The target is a metal-dependent transcriptional regulator from Chloroflexota.

Target sequence: MNVLRRQRLWEVFLHDHLKIEWALIYEFACALEHATAPEVTEALAVFLGEPTVCPRGNPIPSADGSFKPVDGFPLSELEVGGRARVMAVNATATDVLRYLQERAILPGSEVKVLEAAPLQGPLTLLVGNGETALGLSMAEFVLVKRIKP

Starting minibinder: NDLLEEDDEEEEKELKEIMDLIKELFKKLFSSANGKNEKVKEYTVKGELHREEGKLEFEYTVNDYKATLVFRNDQLRVLREAFKARNAQ

Backbone model:
């Protein structure tokens, strides 16, 4: 409860105020959260304007621990021809986050599945005007919401 | 040689600027909370660059709570990269 709130508030601070690269904000936030008292956590929330969503698209729990779950499903489950918007990335490993960042797969991005290779092979995605391949294990970290034609 | 010495001096200058930026953000954070969050009545922020240990250390107090926050090695490199990107405008 308090750990997620502290950590995700620090993600907003790091990303929006210190301009830390998106792929690295989780790692830095982890270093900060364990040194954070409740008074500092609430001061941070006030300073940031009471954000409810972190830069990875994940909810920031309220002080009482409540939050609204991400409305979405794994990209690995999007059908060929399907279009969706990235709502959140629930990966925490820096190399996974960088892999997604390099392919422009970030909260707010629009994606379309062009092809799904057989035998649990990778997805071929259109992200903006570029094509990229993404393995299913990586796609599972990406929560999306369908976009109607 | 001069290139190596210039790299060390530039790194230290950048790290001191980053330290000052983070100190100012902490001060703004705690000052804003002091005005809107009655639970923060007093605060201090101190930053130190320990170059030989490769660390940037912040010591802060909020009321009776005291904590130390340390950035080391690879984290310092990442902070420098972010600082350069922020100032590239």

Every structure and outcome here is a computed prediction of the interface, not a laboratory measurement.

The first step was L79I, in the binder's second helix, where Leu79 rested on the target's Phe28. The bottom line was poorer predicted binding, and the start remained the working design. The variant could not be placed reliably, so its contacts offered no explanation.

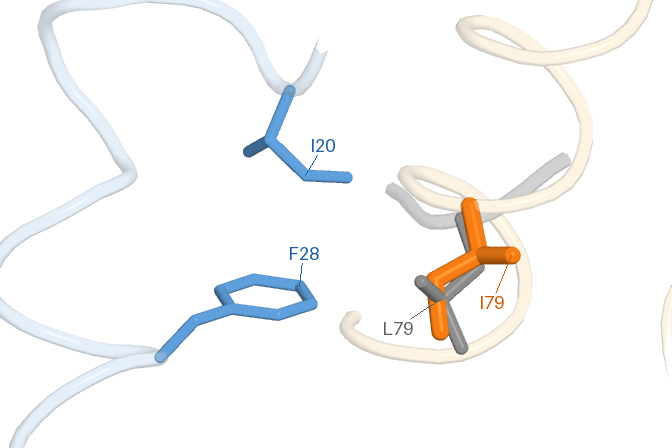
L79I near the target's Ile20 and Phe28, with the old side chain gray, the new one orange and target residues blue. Each close-up shows one of several predicted models, with close polar atoms joined by dashes; the text counts only contacts that most of the models share.

Next came L25A+Q75L. Leu25, in the first helix, lay against the target's Phe13 and Leu18, while Gln75, in the second, met its Phe28. The pair greatly weakened predicted affinity and was dropped. No dependable pose emerged, and neither swap could be blamed individually.

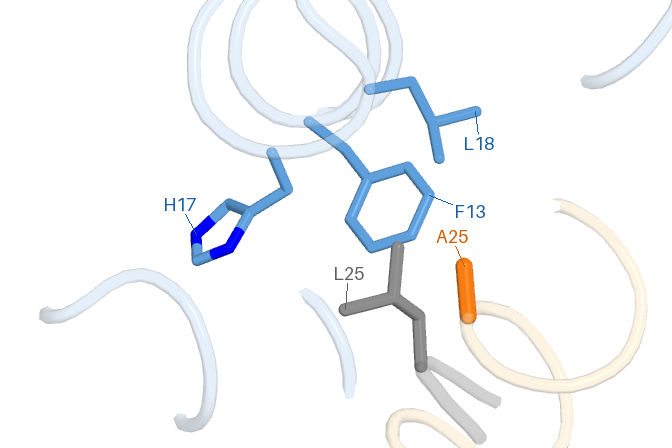
L25A beside the target's Phe13, His17 and Leu18.

V40H+N63R changed two binder loop residues that only grazed the target's Glu39. The variant's modelled grip was far looser, and it was discarded. Its placement was uncertain, and such faint original contacts did not explain the loss.

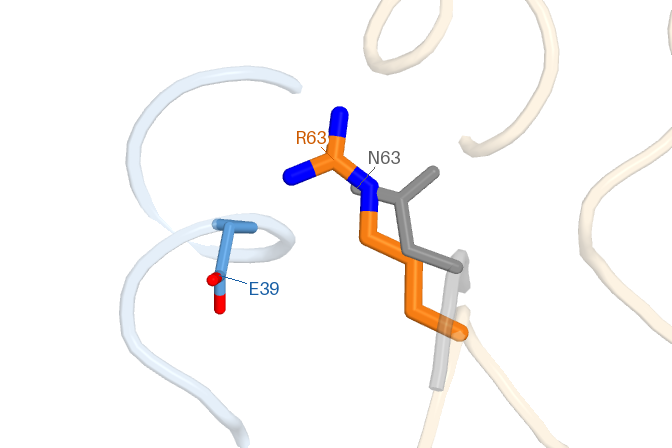
N63R near the target's Glu39.

Y60F+Q75M altered Tyr60, a strand residue hydrogen-bonded to the backbone of the target's Ala35, along with Gln75 beside the target's Phe28. The predicted effect on binding was negative, so neither was kept. There was no trustworthy pose. Phenylalanine lacks tyrosine's hydroxyl, making a lost hydrogen bond one possible cause.

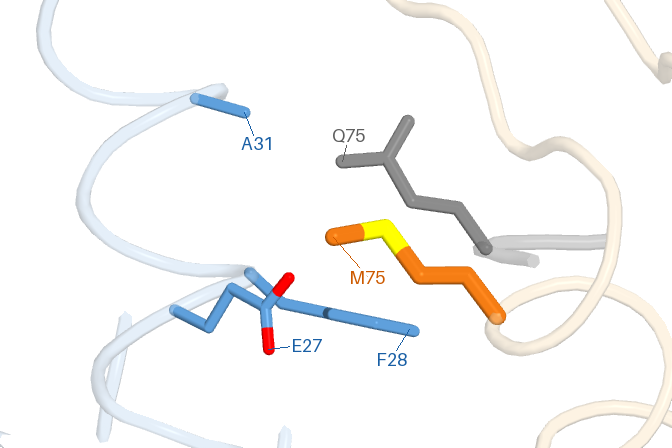
Q75M with the target's Glu27, Phe28 and Ala31.

Y60R then changed that same hydrogen-bonding tyrosine alone. Predicted binding came out poorer, and the start stayed in place. Again the pose was unresolved. Both replacements were consistent with a site that prefers a ring and a hydroxyl together.

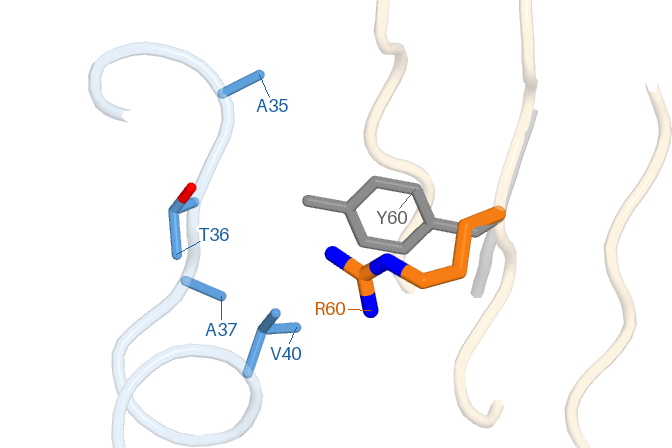
Y60R, laid onto the earlier design's pose, by the target's Ala35, Thr36, Ala37 and Val40.

In E38T+V78A, the binder's loop residue Glu38 had no lasting target contact, while Val78, in the second helix, touched the target's Ile20, Leu24 and Phe28. The pair improved predicted affinity and became the working design. Thr38 met the target's Glu42, Ala78 retained only Ile20, and the binder's Phe71 gained the target's Leu32. Removing a negative charge near Glu42 may have helped, though the swaps were not tested separately.

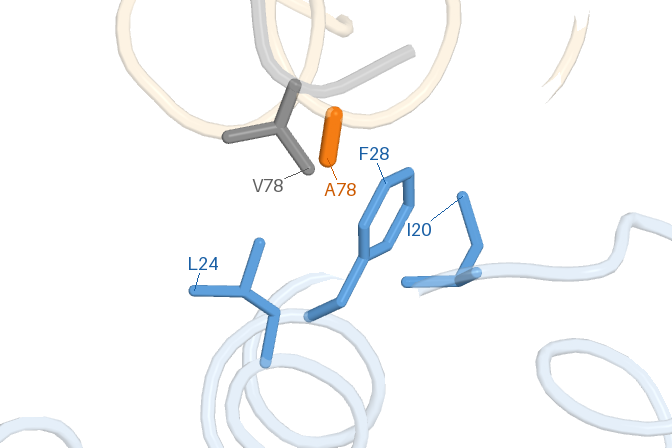
V78A among the target's Ile20, Leu24 and Phe28.

K28N+T38Q changed Lys28, which brushed the target's Phe47 from the first helix, and the new Thr38, next to the target's Glu42. The computed grip was much looser, and the variant was set aside. Asn28 still skimmed Phe47, but Gln38 found no stable partner. Losing the threonine contact or lysine's long chain could have contributed.

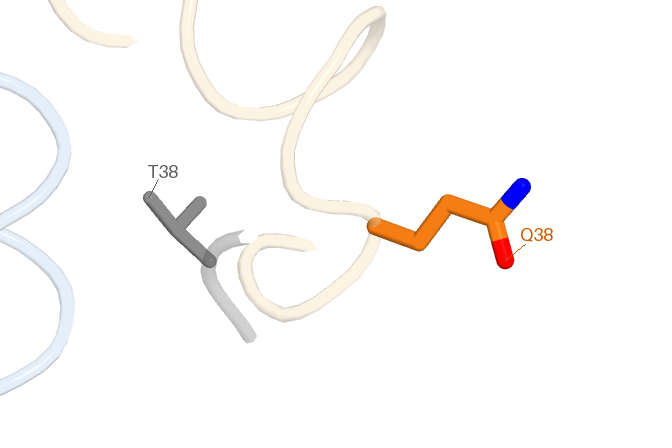
T38Q, with the old binder laid onto the new pose and no target residue close enough to draw.

The next step, L29M, replaced a first-helix leucine nestled against the target's Ala43, Leu44 and Phe47. Its effect on predicted binding was positive, and it joined the working design. Met29 kept all three contacts and added the target's Phe13. The longer, flexible side chain probably reached farther across this hydrophobic patch.

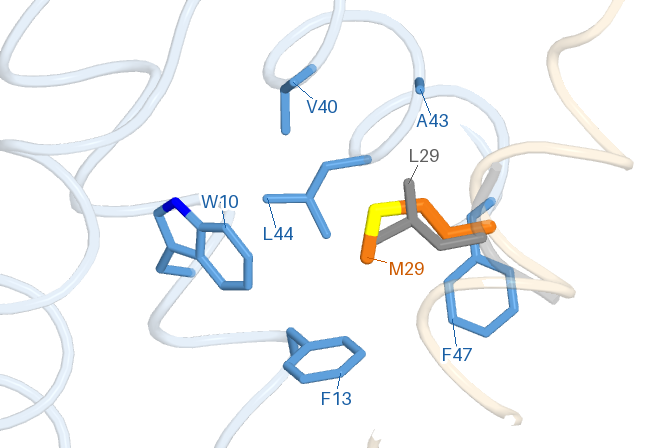
L29M amid the target's Trp10, Phe13, Val40, Ala43, Leu44 and Phe47.

A82S added a hydroxyl to a second-helix alanine lying against the target's Lys19 and Ile20. The upshot was poorer predicted binding, so alanine stayed. Ser82 kept Lys19 and hydrogen-bonded to the backbone of the target's Leu18, and the binder's Lys36 and Tyr60 also gained contacts. However, both Ser82 and Ala78 lost the target's Ile20. The new bonds apparently did not repay that loss of nonpolar packing.

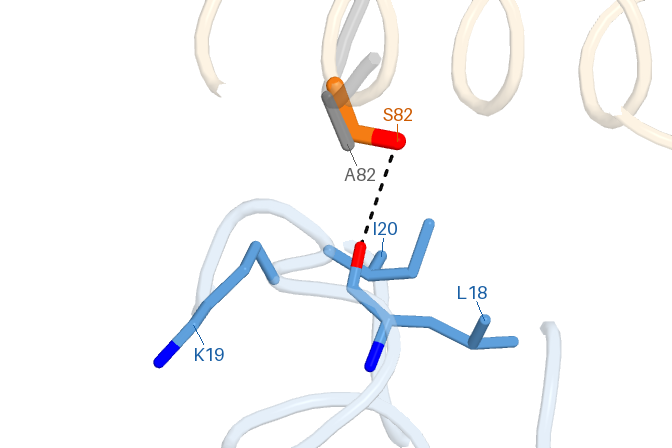
A82S by the target's Leu18, Lys19 and Ile20.

L79I+A82S combined two earlier swaps. Leu79 now touched the target's Ile20 and Phe28, and Ala82 its Lys19 and Ile20. Together they sharply weakened predicted affinity and were not retained. Ile79 lost Phe28, and Ser82 traded its packing for hydrogen bonds to the backbone of Leu18 and Lys19. The binder's Met29 also lost Phe13, and Ala78 lost Ile20. Isoleucine branches close to the backbone and may have fitted this helix less well than leucine.

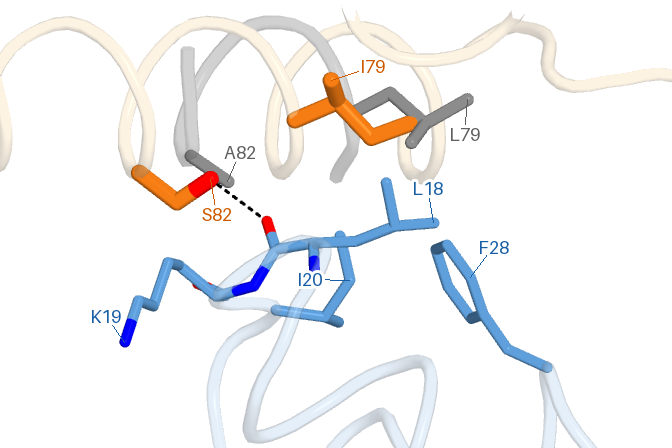
L79I+A82S with the target's Leu18, Lys19, Ile20 and Phe28.

L25A, now on its own, shortened the leucine that contacted the target's Phe13 and Leu18. The predicted grip was far looser, and Leu25 was kept. Ala25 reached only Phe13, while the binder's Met29 lost Phe13 and Ala78 lost Ile20. Leucine's bulk seemed to support packing beyond its own site, which could also account for the L25A+Q75L result.

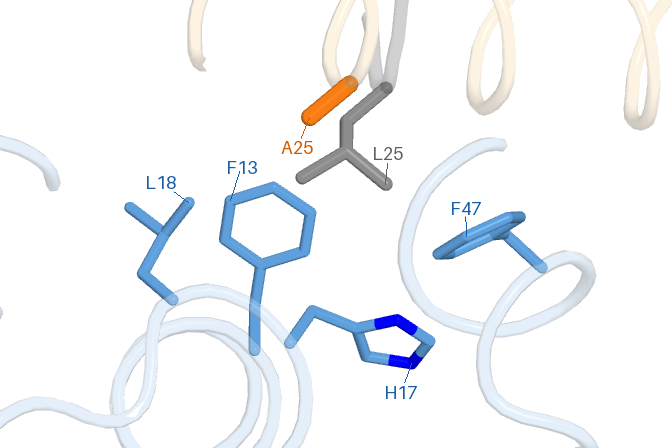
L25A facing the target's Phe13, His17, Leu18 and Phe47.

A78T enlarged the alanine beside the target's Ile20. The computed effect on binding was about neutral, leaving the working design unchanged. Thr78 touched the target's Ile20, Leu24 and Phe28, as valine had, and the binder's Arg86 gained Lys19. Its Leu79, however, lost Ile20 and Phe28, so the gains and losses may have cancelled.

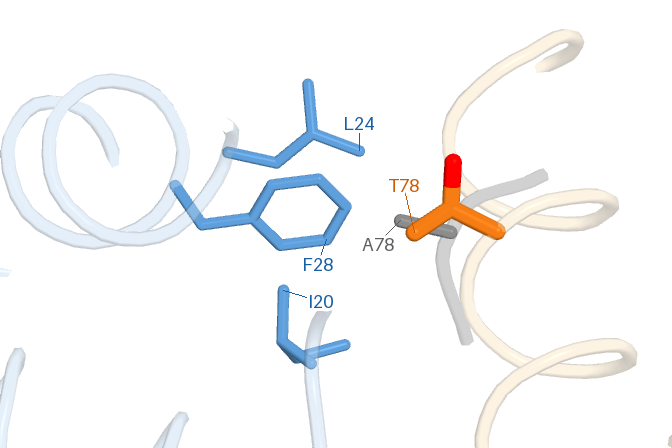
A78T against the target's Ile20, Leu24 and Phe28.

L21D+A82E put acids in place of the first helix's Leu21, in light contact with the target's Leu18, and Ala82, against its Lys19 and Ile20. The bottom line was much poorer predicted binding, and both were dropped. Asp21 had no consistent partner, and Glu82 kept only Lys19, without a salt bridge. The binder's Leu25 gained His17, but Met29 lost Ala43 and Ala78 lost Ile20. Charges probably suited these largely nonpolar surroundings badly, although either swap might have dominated.

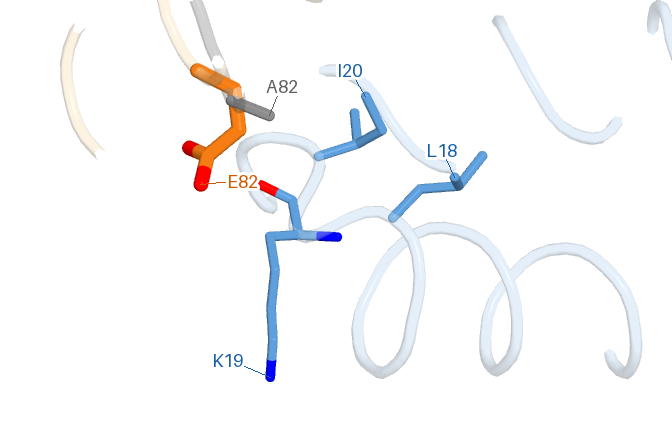
A82E near the target's Leu18, Lys19 and Ile20.

Y65K replaced a strand tyrosine that leaned on the target's Ala37. It weakened predicted affinity and was not carried forward. Lys65 formed a salt bridge with the target's Glu39, and the binder's Lys36 gained Val46, but Ala78 lost Ile20. A salt bridge competes with water, and this one was probably worth less than the ring's packing.

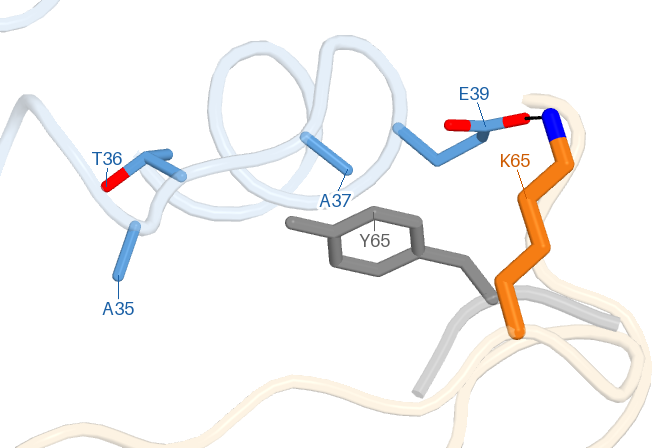
Y65K with the target's Ala35, Thr36, Ala37 and Glu39.

A33G+Q75M changed Ala33, touching the target's Ala43 from the first helix, and Gln75, touching its Phe28. The modelled grip was tighter, and this became the working design. Gly33 made no regular contact, while Met75 stayed on Phe28. The binder's Tyr60 gained a hydrogen bond to Ala37's backbone, Leu69 gained Trp10, and Asp74 gained Phe28. Meanwhile, its Phe71 and Leu79 lost Phe28, and Ala82 lost Ile20. The binder may have settled more favorably, but neither swap was isolated, and Q75M had fared worse alongside Y60F.

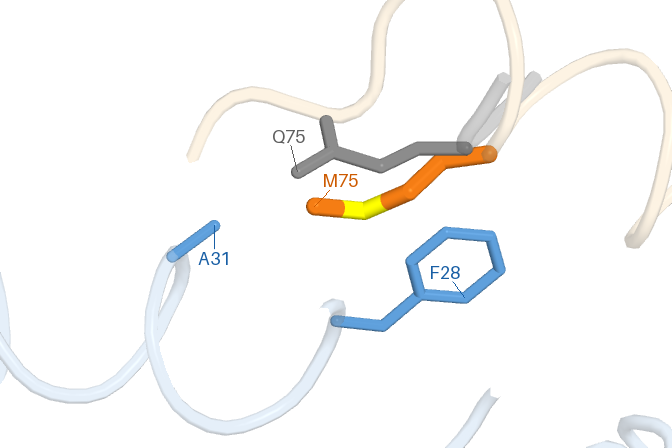
Q75M beside the target's Phe28 and Ala31.

V62Q+A67E changed two strand residues: Val62, against the target's Val40, and Ala67, against its Ala35. The predicted effect on binding was strongly negative, and the pair was discarded. No reliable pose was found, though larger polar side chains plausibly clashed with these small nonpolar partners.

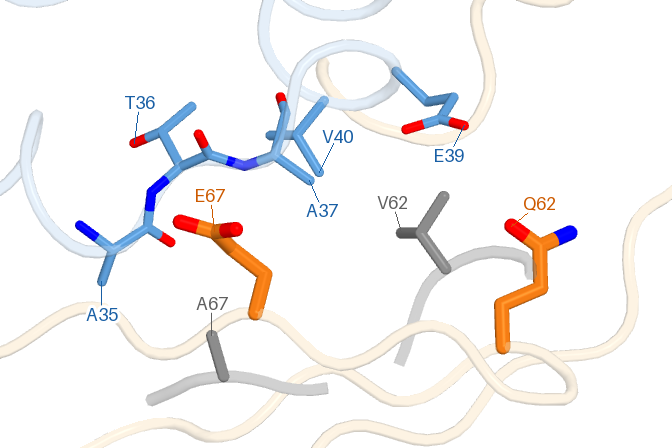
V62Q+A67E, laid onto the earlier design's pose, near the target's Ala35, Thr36, Ala37, Glu39 and Val40.

D74K reversed the charge of a second-helix aspartate adjoining the target's Phe28. The result was far poorer predicted binding, so Asp74 remained. The pose shifted, Lys74 held no lasting contact, and the binder's Phe26 and Leu69 lost the target's Phe13 and Trp10, respectively. Aspartate may have helped position the helix, but the contacts did not show how.

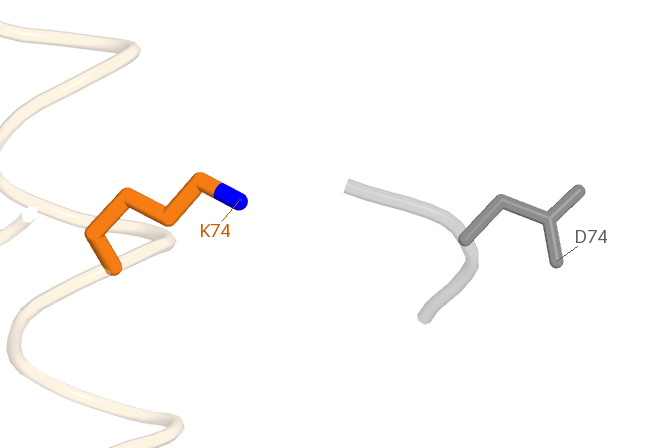
D74K, with the old binder laid onto the new pose and no target residue near enough to draw.

The best design overall carried L29M+A33G+E38T+Q75M+V78A. It was predicted to bind far better than the start, with a confidently modelled interface.

Final sequence: NDLLEEDDEEEEKELKEIMDLIKELFKKMFSSGNGKNTKVKEYTVKGELHREEGKLEFEYTVNDYKATLVFRNDMLRALREAFKARNAQ

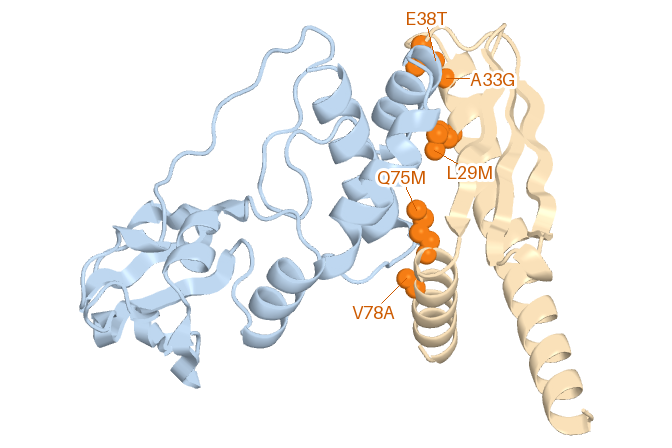
The final complex, with the target pale blue, the binder pale orange and side chains that differ from the start as orange spheres.

For this target, the predictions favor broad nonpolar packing. In the binder's first helix, that means bulky hydrophobic residues: Leu25 against the target's Phe13 and His17, Phe26 against Trp10 and Phe13, and Met29 spanning Phe13, Ala43, Leu44 and Phe47. On the strands, they favor Tyr60 for hydrogen bonds to the target's Ala35 and Ala37 backbone and Tyr65 for covering Ala37. Compact Val62 and Ala67 appear to suit the target's Val40 and Ala35, while the binder's Leu69 and Phe71 cover Leu32.

In the second helix, the favored arrangement sets Asp74, Met75 and a small residue at 78 around the target's Phe28, with Leu79 and Ala82 along its Leu18 to Ile20 stretch. Thr38 and Gly33 belong to the best design, but their individual value is unknown.

The predictions argue against shrinking Leu25, putting isoleucine at 79, lysine at 74 or polar residues at 82, and replacing either Tyr60 or Tyr65. Where a new hydrogen bond or salt bridge came at the cost of nonpolar contact, as at 82 and 65, predicted binding fell.